The target is the YueH-like protein from Salinicoccus, or possibly one domain of it.

Target sequence: MQQTKIDIGGATAPAYIYDNDKETYIISIPYINFSLELSQALPREDAEDEIIAHLFHMMDEDECAEIAGTLMDAADKQ

Starting nanobody, numbered sequentially: QVQLQESGGGLVQPGGSLRLSCAASGFISYIIAMGWFRQAPGKEREFVAASNLKYGSTNYADSVKGRFTISTDNAKNTVYLQMNSLNSGDTAVYYCAALQRIRTASGYIPVYAYWGQGTQVTVSS

The predicted pose of the binder on its target:
Amino acid sequence: MQQTKIDIGGATAPAYIYDNDKETYIISIPYINFSLELSQALPREDAEDEIIAHLFHMMDEDECAEIAGTLMDAADKQ
Amino acid sequence: QVQLQESGGGLVQPGGSLRLSCAASGFISYIIAMGWFRQAPGKEREFVAASNLKYGSTNYADSVKGRFTISTDNAKNTVYLQMNSLNSGDTAVYYCAALQRIRTASGYIPVYAYWGQGTQVTVSS
């Protein structure tokens, strides 16, 4: 499991990326009650787009893109 | 520059159904997702549903799960919202939204959000 920090509205929050049997990532951001399961078979850009699509209802598109990049950087380090 | 055109709003009785459509036109490069938000008088805009256009994954607000179904026609860059079992709490202006990546000359790939003008849905007896 990887932990990283993300910026949400000027505040730092922890995010967690769990490797589920090398088949999926489980992403959790408890501060905003966010959880998402992503296939590890997705190309990185597609994984970022899925994260962006799921975050957009709670923050603007620039924040979504930045967070998605940070989460996938942490995922790739596993 | 993307323009979003909503249609299908109207007046319906409780328990009734409506189907909303939203078509994207203009400069279309790579649409990540399309979806629906709504705003009732005196309330903040709230999320309804969204779909990732490439993989078709969907996300719904808890208040509409089981009653609303989002679907897409990728060839037409169009999203639909089938709304069933409507009640007075569903009365709102429904807005289409889209997210698009556009590659710039520098190779930077920003994400842009686009919003429609809205279509009124009114549920009344």

All structures and changes in binding described here are computed, not measured.

The first trial makes the binder mutation Y55D in CDR2, where the tyrosine packs against target L42 and D46 and hydrogen-bonds to D46. When Y55D is introduced, predicted binding is greatly weakened, and the starting design remains the baseline. No reliable binding mode emerges. Aspartate probably loses nonpolar contact with L42 while bringing negative charge near target D46 and E50.

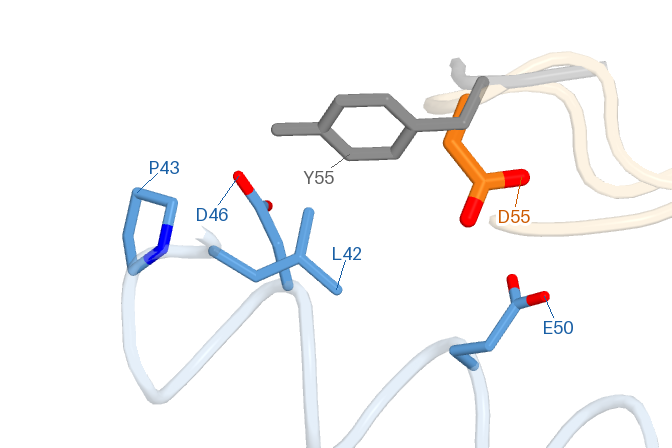
Y55D, overlaid on the earlier pose, near L42, D46 and E50, with the old side chain gray, the new one orange and target residues blue. Dashes in these pictures mark polar contacts in a single prediction; the discussion ignores those that don't recur across predictions.

Next comes N52F/T58D/R101K/Y112W. Binder N52 hydrogen-bonds to target E50, R101 forms salt bridges with E45 and D49, and T58 and Y112 graze H54 and E61, respectively. The variant's predicted affinity decreases sharply, and it is dropped. Its placement is uncertain, and the loss cannot be assigned to one mutation.

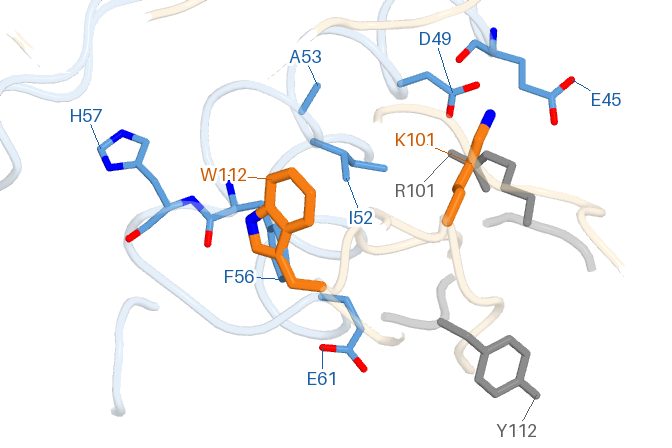
R101K/Y112W, overlaid on the earlier pose, near target E45, D49 and E61.

A33M/N59L/L99F/R101Y again replaces R101, along with residues that brush target A53 (A33), rest on H54 (N59) and pack against F56 (L99). Modelled binding suffers badly, so the baseline stands. No dependable pose is found. Crowding by larger side chains is one possible cause.

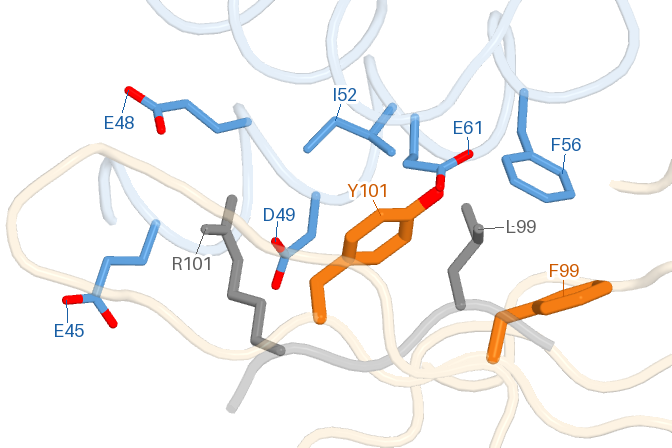
R101Y/L99F near target E45, D49 and F56.

Y55L revisits the tyrosine lying against target L42 and D46. This change greatly increases predicted affinity and becomes the baseline. Leucine keeps the L42 contact and packs against E50 instead of D46, while binder R103 gains a salt bridge to E45. A compact hydrophobic side chain apparently suits this site, and the tyrosine's hydrogen bond is dispensable.

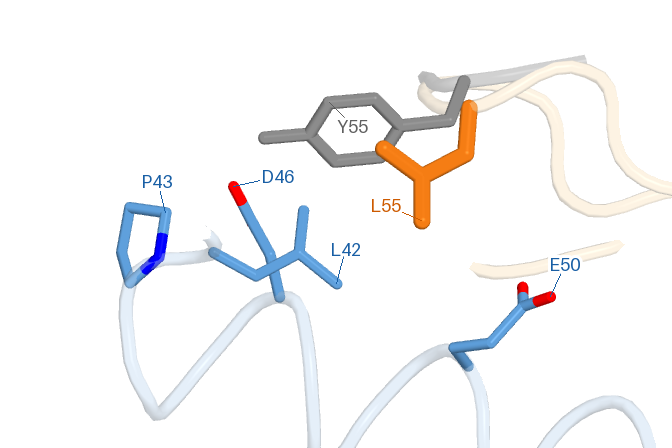
Y55L near target L42, D46 and E50.

R101N replaces the CDR3 arginine that now packs on target E45 and D49 and pairs with the latter's charge. Computed binding holds steady, and the mutation is not kept. Asparagine hydrogen-bonds to D49, binder R103 packs on E45 and bonds to its backbone, and binder I32 reaches I52. These contacts may offset the lost salt bridge.

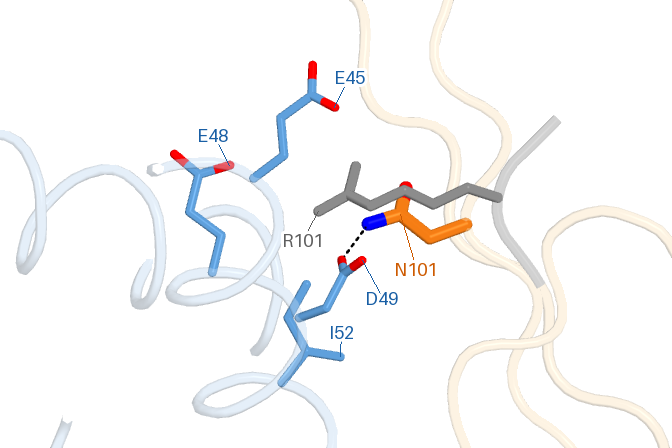
R101N near target E45, E48 and D49.

L55H/A113R alters the leucine on target L42 and E50 and a CDR3 alanine that packs on F56 and E61, bonding to E61 through its backbone. The variant is predicted to perform far worse than the baseline and is discarded. R113 adds a salt bridge to E61 and hydrogen bonds to the F56 and M59 backbone, but H55 makes only glancing contact and binder W115 leaves F56. Lost hydrophobic packing may outweigh the polar gains.

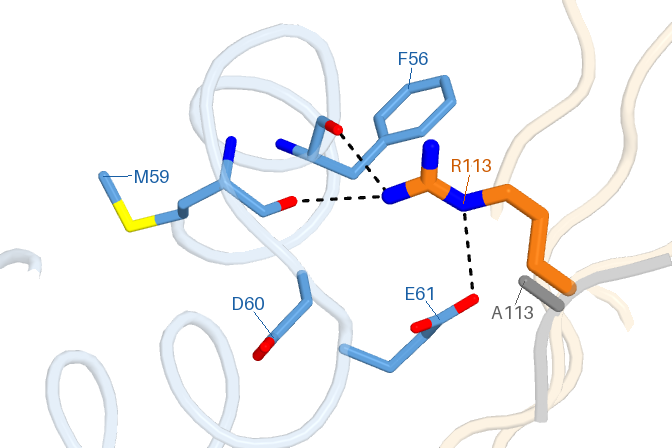
A113R near target F56, M59 and E61.

I32P changes a CDR1 residue packed against target D49. Predicted binding is much weakened, and I32 stays. Proline still touches D49 and binder V111 gains A65, so the contacts do not explain the loss. Proline may strain the loop backbone.

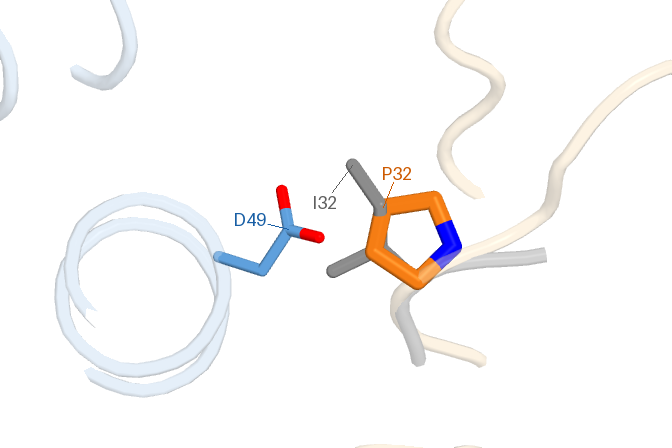
I32P beside target D49.

I32F/P110K changes the same isoleucine together with a CDR3 proline that has no stable target contact. Predicted affinity increases, and both mutations enter the baseline. F32 spans target D49 and I52, K110 forms a salt bridge with D62, and V111 packs on A65, although binder A33 loses its packing on A53 and A113 its hydrogen bond to E61. Either the broader ring or the added charge could account for the gain.

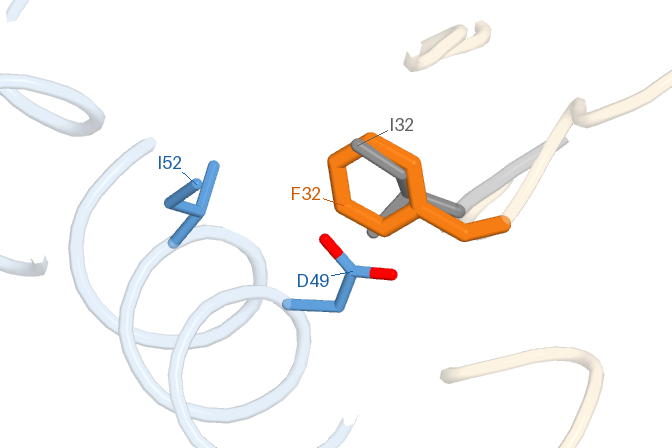
I32F beside target D49 and I52.

I109V shortens a CDR3 side chain that only skims target E45. Modelled binding is unaffected, and the baseline is retained. Valine skims E45 too, suggesting that the missing methyl group contributes little.

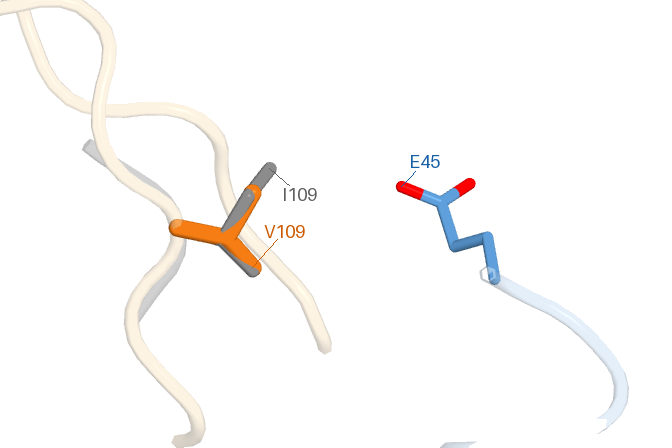
I109V near target E45.

N52L/L55D/L99F/K110L replaces the binder's partners for target E50 (N52), L42 and E50 (L55), F56 (L99) and D62 (K110). The change greatly decreases predicted affinity and is set aside. No credible pose remains. Aspartate at 55 was already unfavorable alone and may be sufficient explanation.

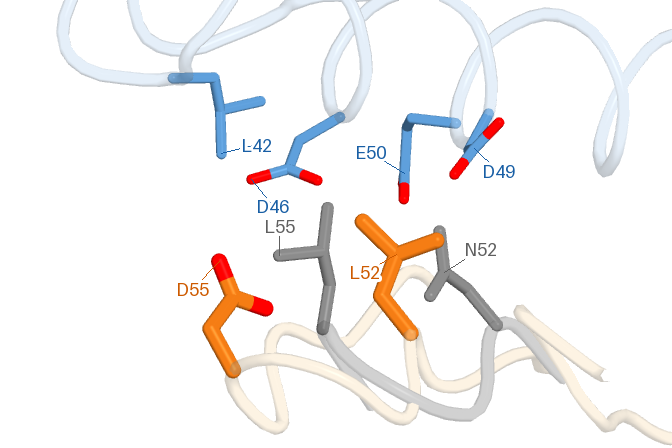
N52L/L55D near target L42, D46 and E50.

N52L/L55G/S57R/L99G changes both CDR2 residues that hydrogen-bond to target E50, N52 and S57, plus the leucines on L42 and F56. Computed binding declines steeply, leaving the baseline in place. The complex is too uncertain to read, but the glycines remove two hydrophobic side chains, a plausible cost.

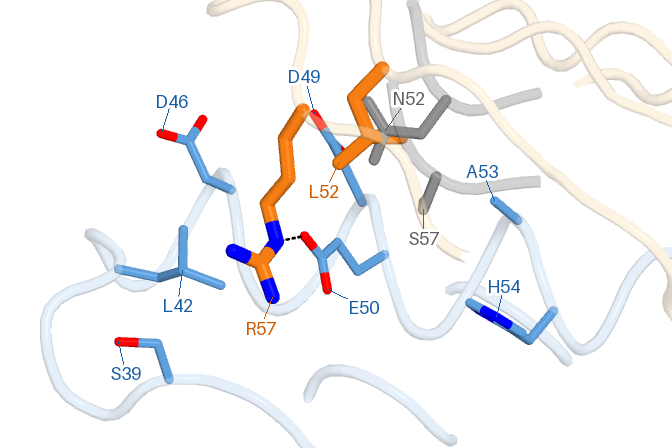
N52L/S57R near target D49, E50 and H54.

Y108R/I109V alters a CDR3 tyrosine with no lasting target contact and the isoleucine at the edge of target E45. The variant is expected to perform on par with the baseline and is not adopted. Neither new residue engages the target consistently, which probably explains the neutral result.

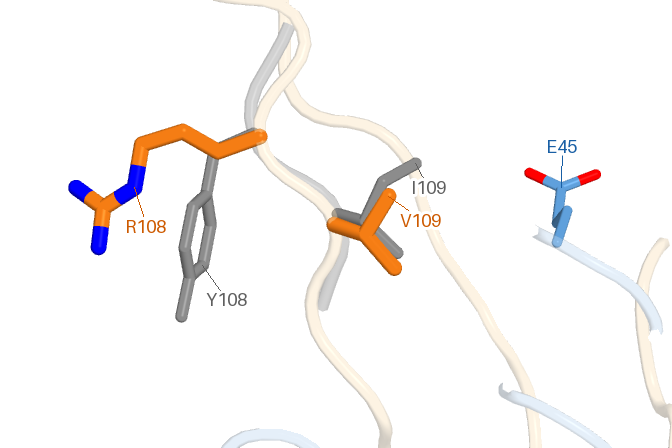
Y108R/I109V with target E45.

L55S/T58A replaces the leucine on target L42 and E50 and the threonine grazing H54. Predicted binding is greatly weakened, and neither is kept. S55 hydrogen-bonds to E50 but leaves L42, A58 has no stable contact, and binder R101 loses a salt bridge to E48. A hydrogen bond seems a poor substitute for leucine's packing, though T58A may contribute.

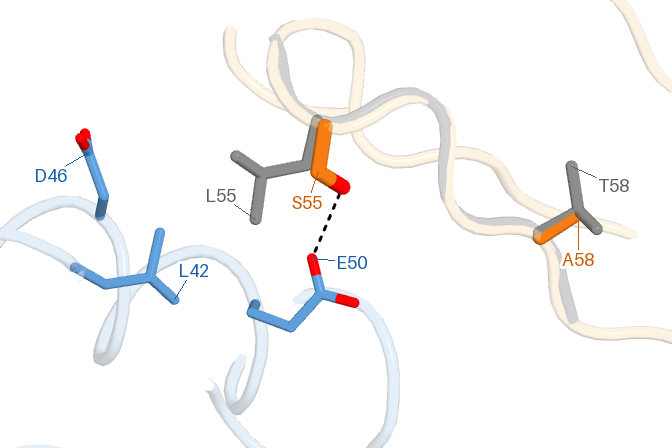
L55S/T58A with target L42, D46 and E50.

In N59G/R101D/V111T/Y112H, the original residues respectively pack on target H54, form salt bridges with E45, E48 and D49, pack on A65, and brush E61. Predicted affinity decreases, so the baseline holds. G59 loses H54, T111 and H112 make only light contact, and binder K54 stops packing on D46. D101 sits near the like charges of E45 and D49, so repulsion is a likely contributor.

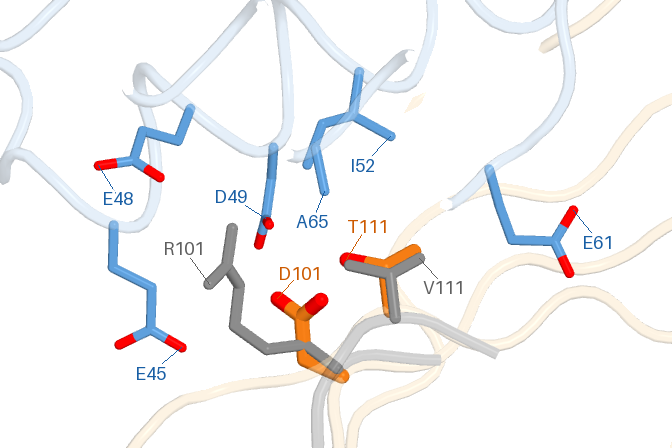
R101D/V111T near target E45, D49 and A65.

F32I reverts the residue covering target D49 and I52 while keeping K110. Modelled binding suffers, and F32 stays. Isoleucine touches the same two residues, so the ring's advantage may lie in fuller coverage. This isolates a benefit of phenylalanine, while that of K110 remains unclear.

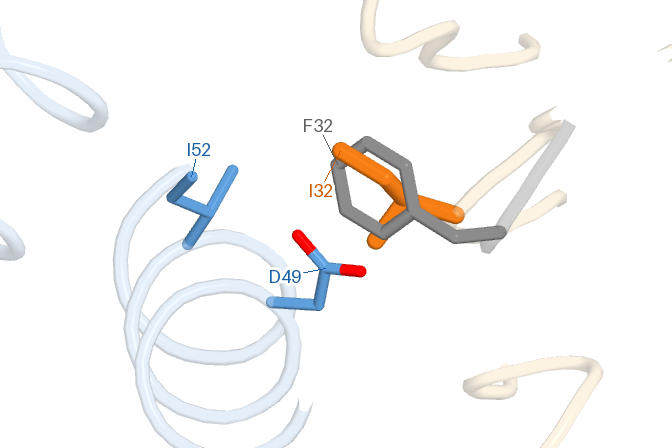
F32I beside target D49 and I52.

K54I/L55R replaces the CDR2 lysine that packs and forms a salt bridge with target D46, and its neighbor on L42 and E50. The pair sharply decreases predicted affinity and is discarded. No trustworthy pose results. Moving the positive charge along by one position probably sacrifices both the salt bridge and leucine's fit.

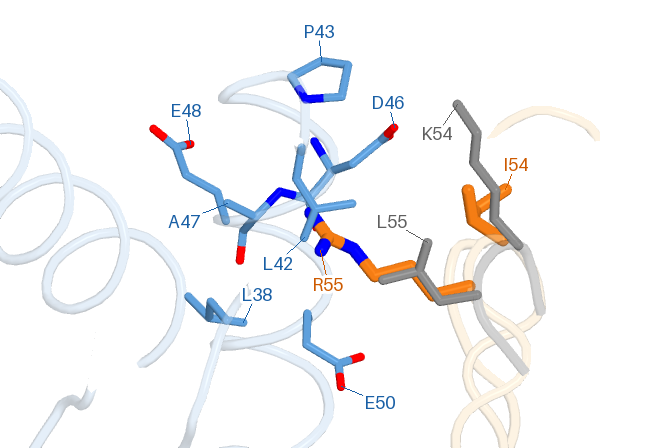
K54I/L55R, overlaid on the earlier pose, near target L42, D46 and E50.

A50M/R101Y/V111F/Y112N changes the arginine paired with target E45, E48 and D49, the valine on A65, and residues lightly touching A53 (A50) and E61 (Y112). Computed binding declines, and the baseline is unchanged. M50 packs on A53, F111 reaches I52, F56, E61 and C64, and Y101 packs on and hydrogen-bonds to D49. The salt bridges at 101 are gone, but R101N was tolerated earlier, so poorly accommodated bulk may also matter.

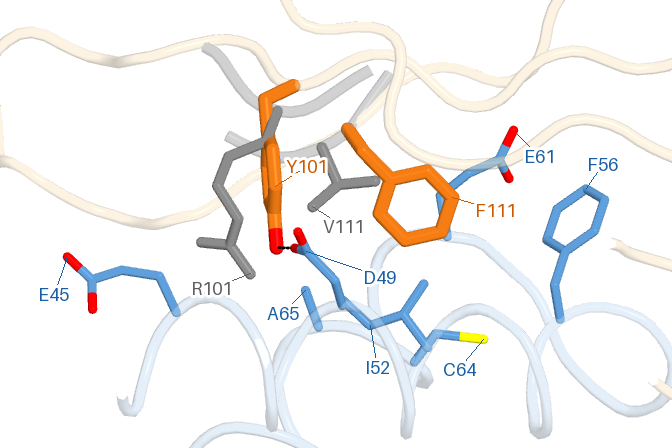
R101Y/V111F near target D49, I52, F56 and E61.

Y30N/Y108R/I109V/Y112R changes two tyrosines without stable contacts, Y30 in CDR1 and Y108, and two residues grazing target E45 (I109) and E61 (Y112). The variant is predicted to perform better than the baseline and replaces it. R108 now forms salt bridges with E66 and D73 and packs on G69, despite the nearby positive charge of target R44. V109 packs on E48 and A65, and V111 shifts from A65 to I52, while K110 loses D62. Because Y108R/I109V alone was neutral, Y30N, Y112R or both appear to be needed. Neither holds a contact, so they may act by repositioning CDR3.

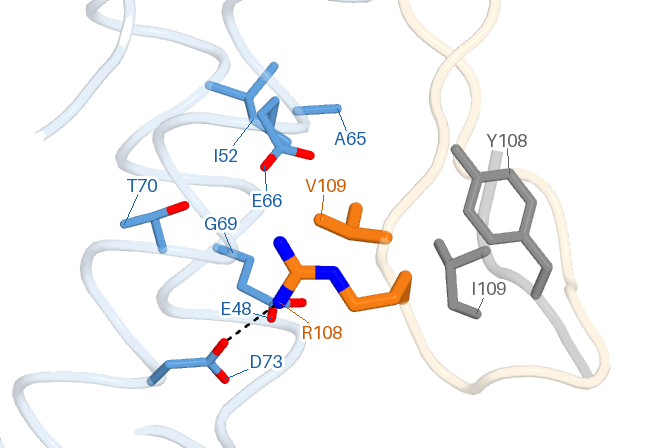
Y108R/I109V, with the old binder overlaid on the new pose, near target E48, A65, E66 and D73.

The best design overall carries Y30N/I32F/Y55L/Y108R/I109V/P110K/Y112R. It has a confidently modelled interface and is predicted to bind far better than the starting nanobody.

Final sequence: QVQLQESGGGLVQPGGSLRLSCAASGFISNIFAMGWFRQAPGKEREFVAASNLKLGSTNYADSVKGRFTISTDNAKNTVYLQMNSLNSGDTAVYYCAALQRIRTASGRVKVRAYWGQGTQVTVSS

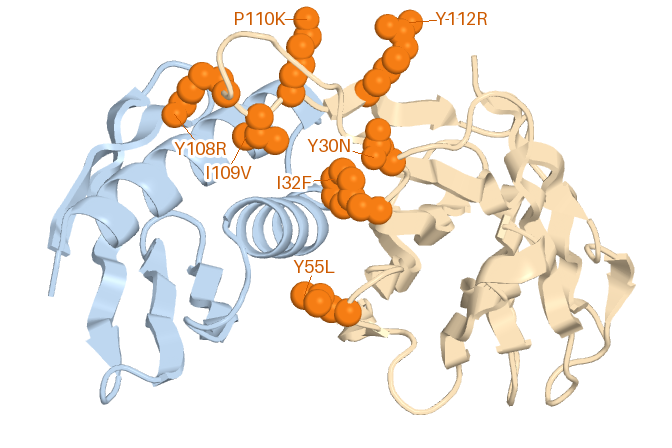
The final complex, with the target pale blue, the binder pale orange and side chains that differ from the start as orange spheres.

On this acidic, largely helical surface, the predictions favor hydrophobic packing bordered by basic and hydrogen-bonding side chains. The clearest preferences are leucine at binder position 55, against target L42 and E50, and phenylalanine at 32, over D49 and I52. Binder F37, F47, L99, A113 and W115 cover target F56 and H57, N59 rests on H54, and valines at 109 and 111 meet A65 and I52. Binder N52 and S57 hydrogen-bond to E50, while K54 pairs with D46, R101 with E48 and D49, and R108 with E66 and D73. Most of these roles are not tested singly, and asparagine can stand in at 101.

The predictions disfavor aspartate at 55 and proline at 32. Less certainly, because the evidence comes from combined mutations, they also disfavor other polar residues or glycine at 55, negative charge at 101, and replacing N52 or L99. Extra contacts alone do not ensure better predicted binding, particularly when existing hydrophobic packing is lost.